# Reshaping a minibinder against a bacterial TerD domain-containing protein

Target: METSHLNTEQIIIGLSWDPLVKPQLTDKIFTIFGQNKESFDLDLSCYIYGKDNSFLDYVSGMPGEMIDKSGSIRHSGDDRDGAGPDDDEQIKIDFIGLPEDVQNIIIVVEVASAHAFKDIFTPSARIVDVQASTLFFNENLKDEHNSDTSACVLGRLERTSENGDWTLHPIKSFLNHEYVEDWSEFLTEFLS

Starting binder: QIEEYIREIEELERELRELEANAGDKDSPEYIQARYRIMNKIRKVQWALDRAKREERERRRRQ

The 63-residue binder lays its second helix across target strands, loops and helices. The site mixes aromatic residues (Phe55, Tyr58, Trp183) with acidic ones (Glu65, Glu110, Glu181, Asp182). All structures and binding changes here come from a prediction model's assessment of each interface, not from measurement.

Substitutions always refer to the binder. Each variant is compared with the working design, the best so far, and replaces it only if it ranks higher.

## 1. Arg54→Lys/Glu55→Gln

Arg54 salt-bridges target Asp41 and hydrogen-bonds to Ser113, while Glu55 grazes His115. The substitutions give a predicted equivalent binder. Lys54 rests on target Phe40 and Gln55 has no stable partner, so the original polar contacts seem dispensable.

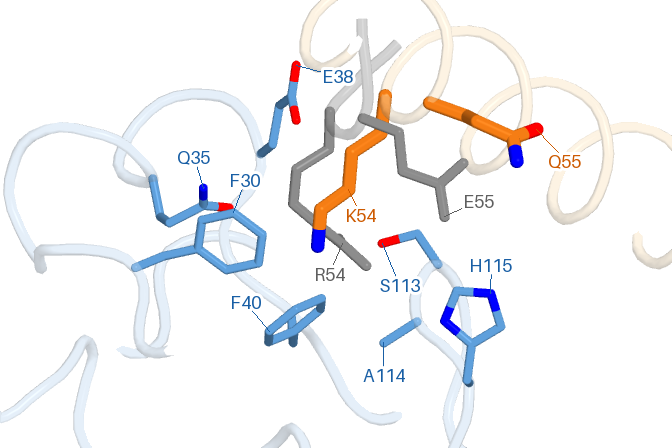
Arg54→Lys/Glu55→Gln near target Phe40, Ser113 and His115, with old side chains gray, new ones orange and target residues blue. These views use one predicted model apiece and draw its polar contacts as dashes; the discussion ignores those that don't recur across predictions.

## 2. Lys53→Tyr/Arg54→His

Lys53 brushes target Lys28, and Arg54 holds Asp41 and Ser113. This variant is predicted to bind about as well as the working design. The binder shifts, Tyr53 meets target Phe33 and His54 disengages; gain and loss may cancel.

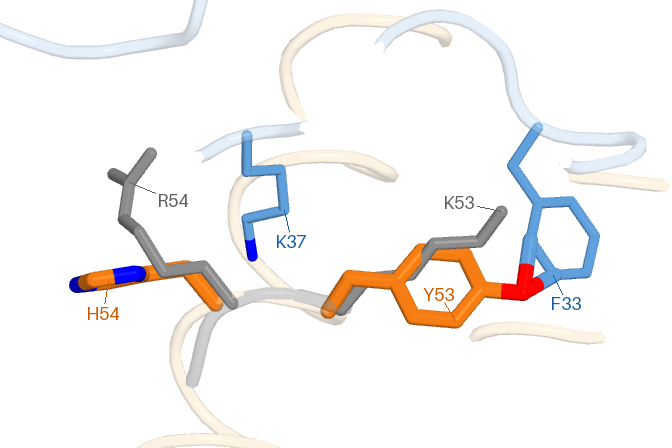
Lys53→Tyr/Arg54→His near target Phe33 and Lys37, with the old binder overlaid on the new pose.

## 3. Gln33→Asn/Arg54→His

Gln33 lies against target Phe55 and hydrogen-bonds to Ser184; Arg54 is again replaced. The pair loses on predicted binding. In a shifted pose, His54 meets target His115, while the shorter Asn33 hardly reaches Phe55. Since variant 2 tolerated His54, suspicion falls on Asn33.

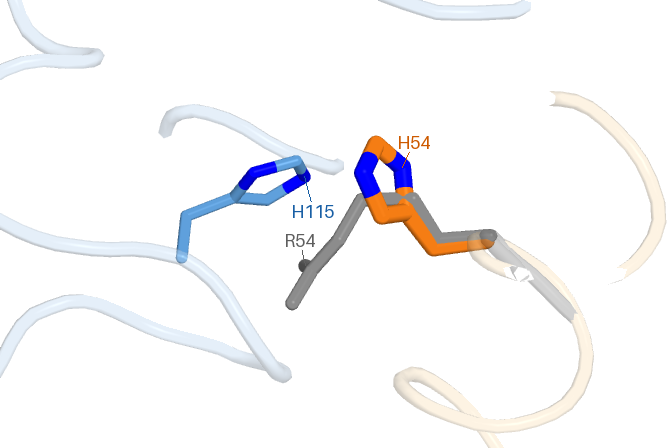
Arg54→His beside target His115, with the old binder overlaid on the new pose.

## 4. Gln33→His/Arg54→Gln

The same residues change, Gln33 at target Phe55 and Arg54 at Asp41 and Ser113. Predicted affinity turns out higher, and this becomes the working design.

His33 both packs against target Phe55 and hydrogen-bonds to its backbone, a double role suited to a polar ring. Gln54 only skims the target. Binder Tyr36 also gains hydrogen bonds to target Asp182 and the Ser184 backbone, so the benefit may be shared along the helix.

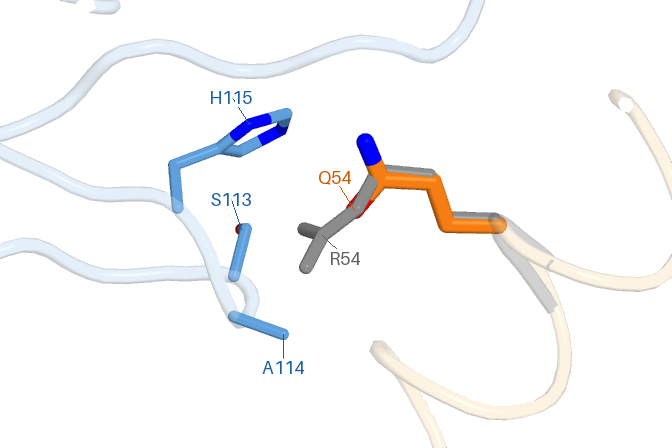
Arg54→Gln near target Ser113, Ala114 and His115, with the old binder overlaid on the new pose.

## 5. Ile32→Val/Lys44→Ile

Ile32 sits against target Asp57 and Lys69, and Lys44 now pairs with Glu181. The substitutions make a far poorer predicted binder, with no reliable placement on the target. Shortening one contact while putting a hydrocarbon beside an acid could explain this, though the effects cannot be separated.

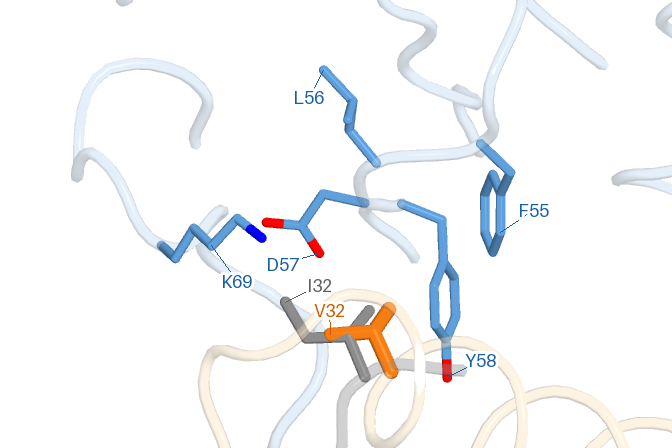
Ile32→Val near target Asp57, Tyr58 and Lys69.

## 6. Asp27→Asn/Lys44→Arg

Asp27, in a loop, touches target Lys69, while Lys44 salt-bridges Glu181. The variant is predicted to bind more avidly and is carried forward.

Asn27 keeps the Lys69 contact. Arg44 lies along target Glu181 and hydrogen-bonds to the Val180 backbone. Arginine's longer reach and broad hydrogen-bonding head plausibly suit this loop, although Asn27 may contribute.

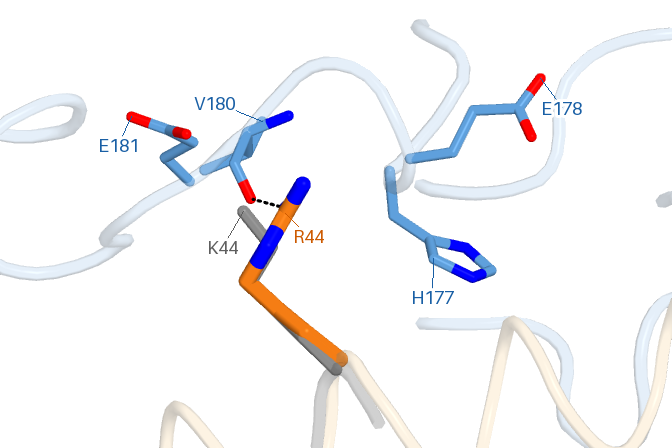
Lys44→Arg near target Glu178, Val180 and Glu181.

## 7. Met39→Ile/Arg43→His

Met39 spans target Met62 and Glu65, and Arg43 now just brushes Glu110. The pair loses heavily on predicted binding. His43 reaches target Met62, but Ile39 retains only Glu65, and binder Tyr36 loses its hold on Asp182 and the Ser184 backbone. A branched side chain may fit less well than flexible methionine.

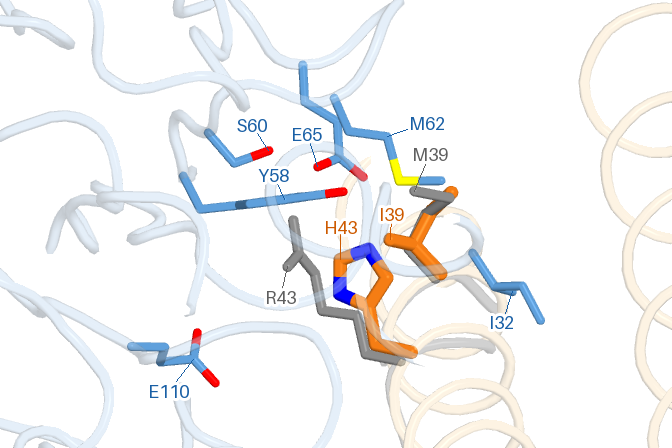
Met39→Ile/Arg43→His near target Met62, Glu65 and Glu110.

## 8. Arg43→Glu/Trp47→Asp

Arg43 lies near target Glu110, and Trp47 rests on His177. Predicted affinity turns out far lower, and the model cannot place the binder with confidence. The likely causes are new negative charges facing an acidic surface and the loss of a large ring.

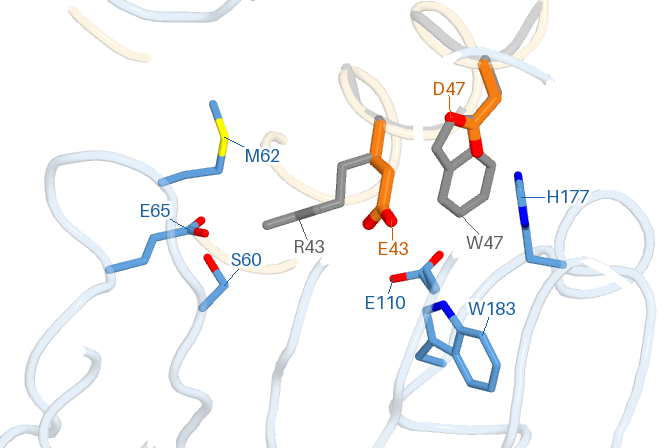
Arg43→Glu/Trp47→Asp near target Glu110, His177 and Trp183, with the variant overlaid on the earlier pose.

## 9. Pro29→Leu/Trp47→Tyr

Pro29 has no lasting target contact, while Trp47 leans on target His177. These substitutions make a better predicted binder, which becomes the working design.

Leu29 adds hydrophobic contact with target Leu56. Binder Tyr47 nestles against Ala114, His177 and Glu178 and hydrogen-bonds to Glu178, whose backbone binder Arg44 now reaches too. Tyrosine keeps a ring while offering a hydroxyl, but either substitution could account for the gain.

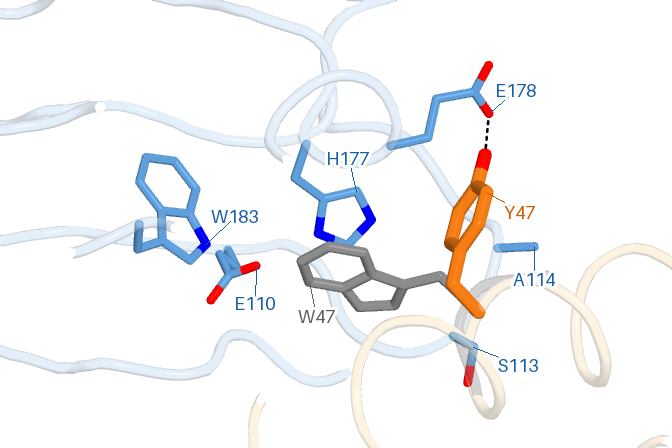
Trp47→Tyr near target Ala114, His177 and Glu178.

## 10. Met39→Asn/Gln63→Asn

Met39 covers target Met62 and Glu65; the terminal Gln63 is free. The variant is predicted to bind less avidly. Asn39 hydrogen-bonds to target Tyr58 and Glu65 but leaves Met62, and binder Arg35 loses its salt bridge to Glu65. With position 63 still unengaged, the likely lesson is that new hydrogen bonds need not repay lost packing.

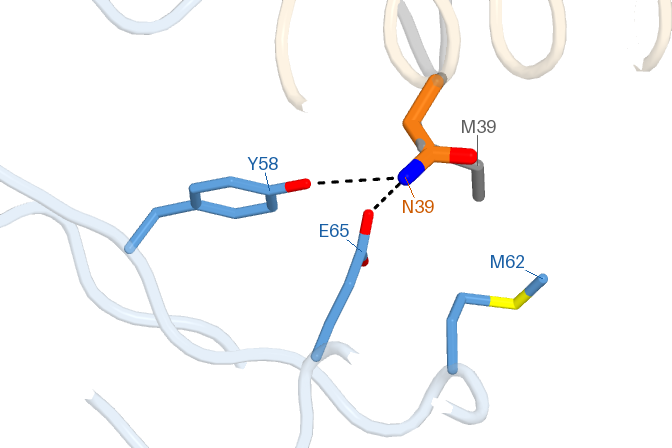
Met39→Asn near target Tyr58, Met62 and Glu65.

## 11. Met39→Asn/Asp50→Thr

Met39 is replaced again, along with Asp50, which touches target Ser113. The pair is expected to lose on binding. Thr50 extends its contact to target Ala114, but the Met62 packing and binder Arg35's salt bridge disappear again. That repetition points toward Asn39.

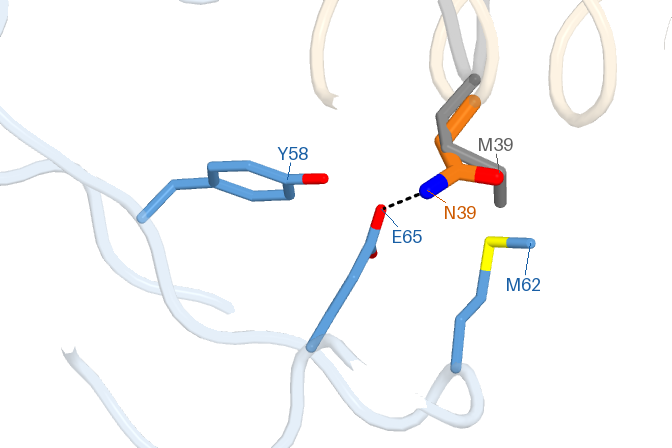
Met39→Asn in this variant, beside target Tyr58, Met62 and Glu65.

## 12. Tyr36→Pro/Arg57→Glu

Tyr36 sits among target Tyr47, Phe55 and Tyr58, hydrogen-bonding to Asp182 and the backbone of Trp183 and Ser184. Arg57 now has no steady partner. Predicted affinity turns out much lower, with no dependable pose. Proline is the probable cause, as it removes this network and tends to break helices.

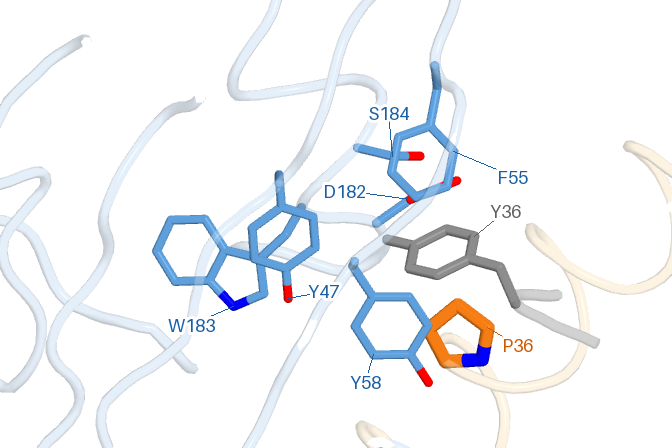
Tyr36→Pro among target Tyr47, Phe55, Tyr58 and Asp182.

## 13. Met39→Leu/Asn40→Ala

Met39 contacts target Met62 and Glu65, and Asn40 hydrogen-bonds to the Glu181 backbone. The substitutions make a much poorer predicted binder. Leu39 misses Met62 despite being hydrophobic, suggesting that reach and shape matter. Ala40 cannot keep the hydrogen bond, which may deepen the loss.

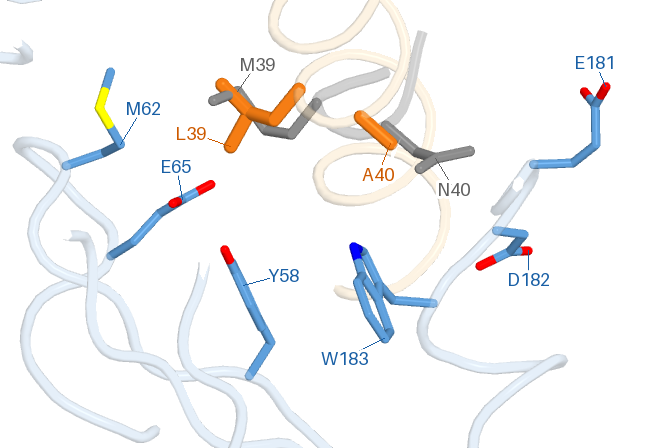
Met39→Leu/Asn40→Ala near target Met62, Glu65 and Glu181.

## 14. Tyr36→Gln/Arg44→Lys

Tyr36 fills the target's aromatic cluster, while Arg44 bonds to the backbone of target Glu178 and Val180. The variant is expected to bind far less avidly.

Gln36 keeps target Phe55, Tyr58 and Asp182 but loses target Tyr47 and the bonds to the Trp183 and Ser184 backbone. Lys44 gives up Val180 and salt-bridges Glu181, and binder Asn40 moves from the Glu181 backbone to Asp182. Losing these backbone anchors probably matters, along with losing the ring.

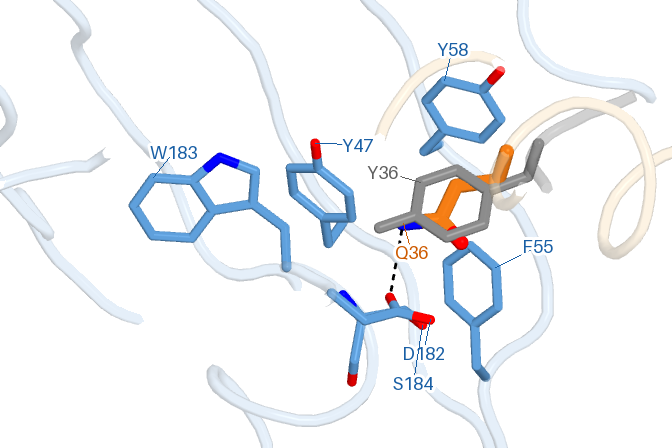
Tyr36→Gln near target Tyr47, Phe55, Asp182, Trp183 and Ser184.

## 15. His33→Lys/Gln54→Glu

His33 packs and hydrogen-bonds at target Phe55, while Gln54 skims Ala114 and His115. The pair loses on computed binding. Lys33 still touches Phe55 but lacks the backbone bond, a plausible cause. Glu54 hardly meets the target, though its charge may also count.

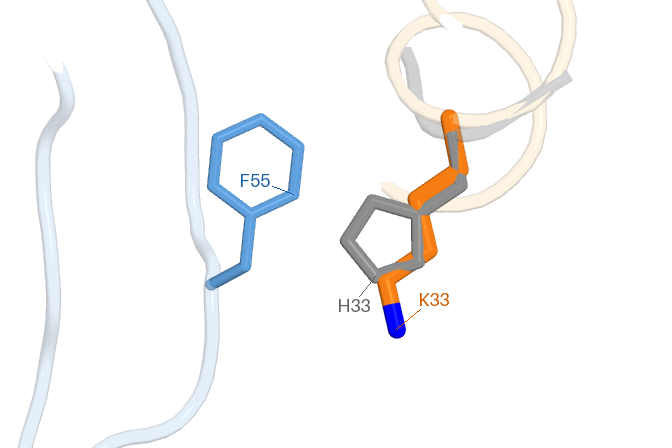
His33→Lys beside target Phe55.

## 16. Asn27→Ser/Arg35→Gln

Asn27 rests on target Lys69, and Arg35 lies over Gly64 and salt-bridges Glu65. Predicted affinity turns out lower. Both shorter replacements make only glancing contact, and neutral Gln35 cannot form the salt bridge, which likely contributes.

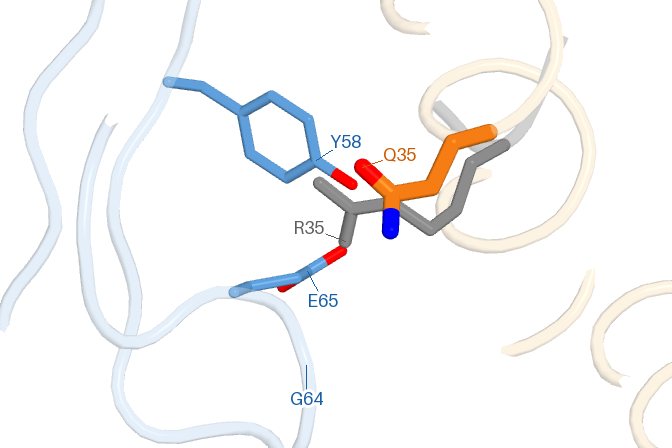
Arg35→Gln near target Tyr58, Gly64 and Glu65.

## The final design

Variant 9 is the best overall, combining Asp27→Asn, Pro29→Leu, Gln33→His, Lys44→Arg, Trp47→Tyr and Arg54→Gln. It is predicted to bind far better than the start, through a confidently modelled interface.

Final binder: QIEEYIREIEELERELRELEANAGDKNSLEYIHARYRIMNKIRRVQYALDRAKQEERERRRRQ

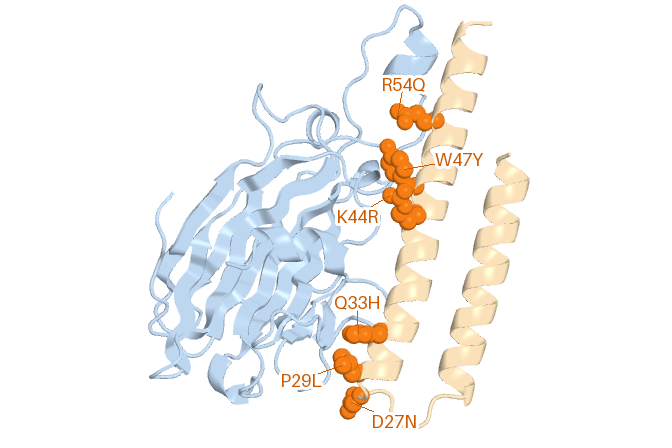
The final complex, with the target pale blue, the binder pale orange and side chains changed from the start as orange spheres.

## What this target wants

The predictions favor a helix centered on binder Tyr36, with its ring in the target's aromatic cluster and hydrogen bonds to the Asp182–Ser184 stretch. Binder Asn40, Arg43 and Arg44 add polar side chains that reach the target backbone from Glu178 to Glu181. Position 39 favors long, flexible methionine against target Met62.

Toward one end, the favored binder residues are hydrophobic Leu29 and Ile32, a polar ring at 33 for target Phe55, and positive Arg35 for Glu65. Toward the other, binder Tyr47 and Arg51 engage target Glu178, while position 54 appears fairly tolerant.

The predictions disfavor removing the ring at 36, shortening or branching 39, stripping polar groups from 40 or 44, and placing acids at 43 and 47. Because substitutions came in pairs, each single-position preference remains an inference.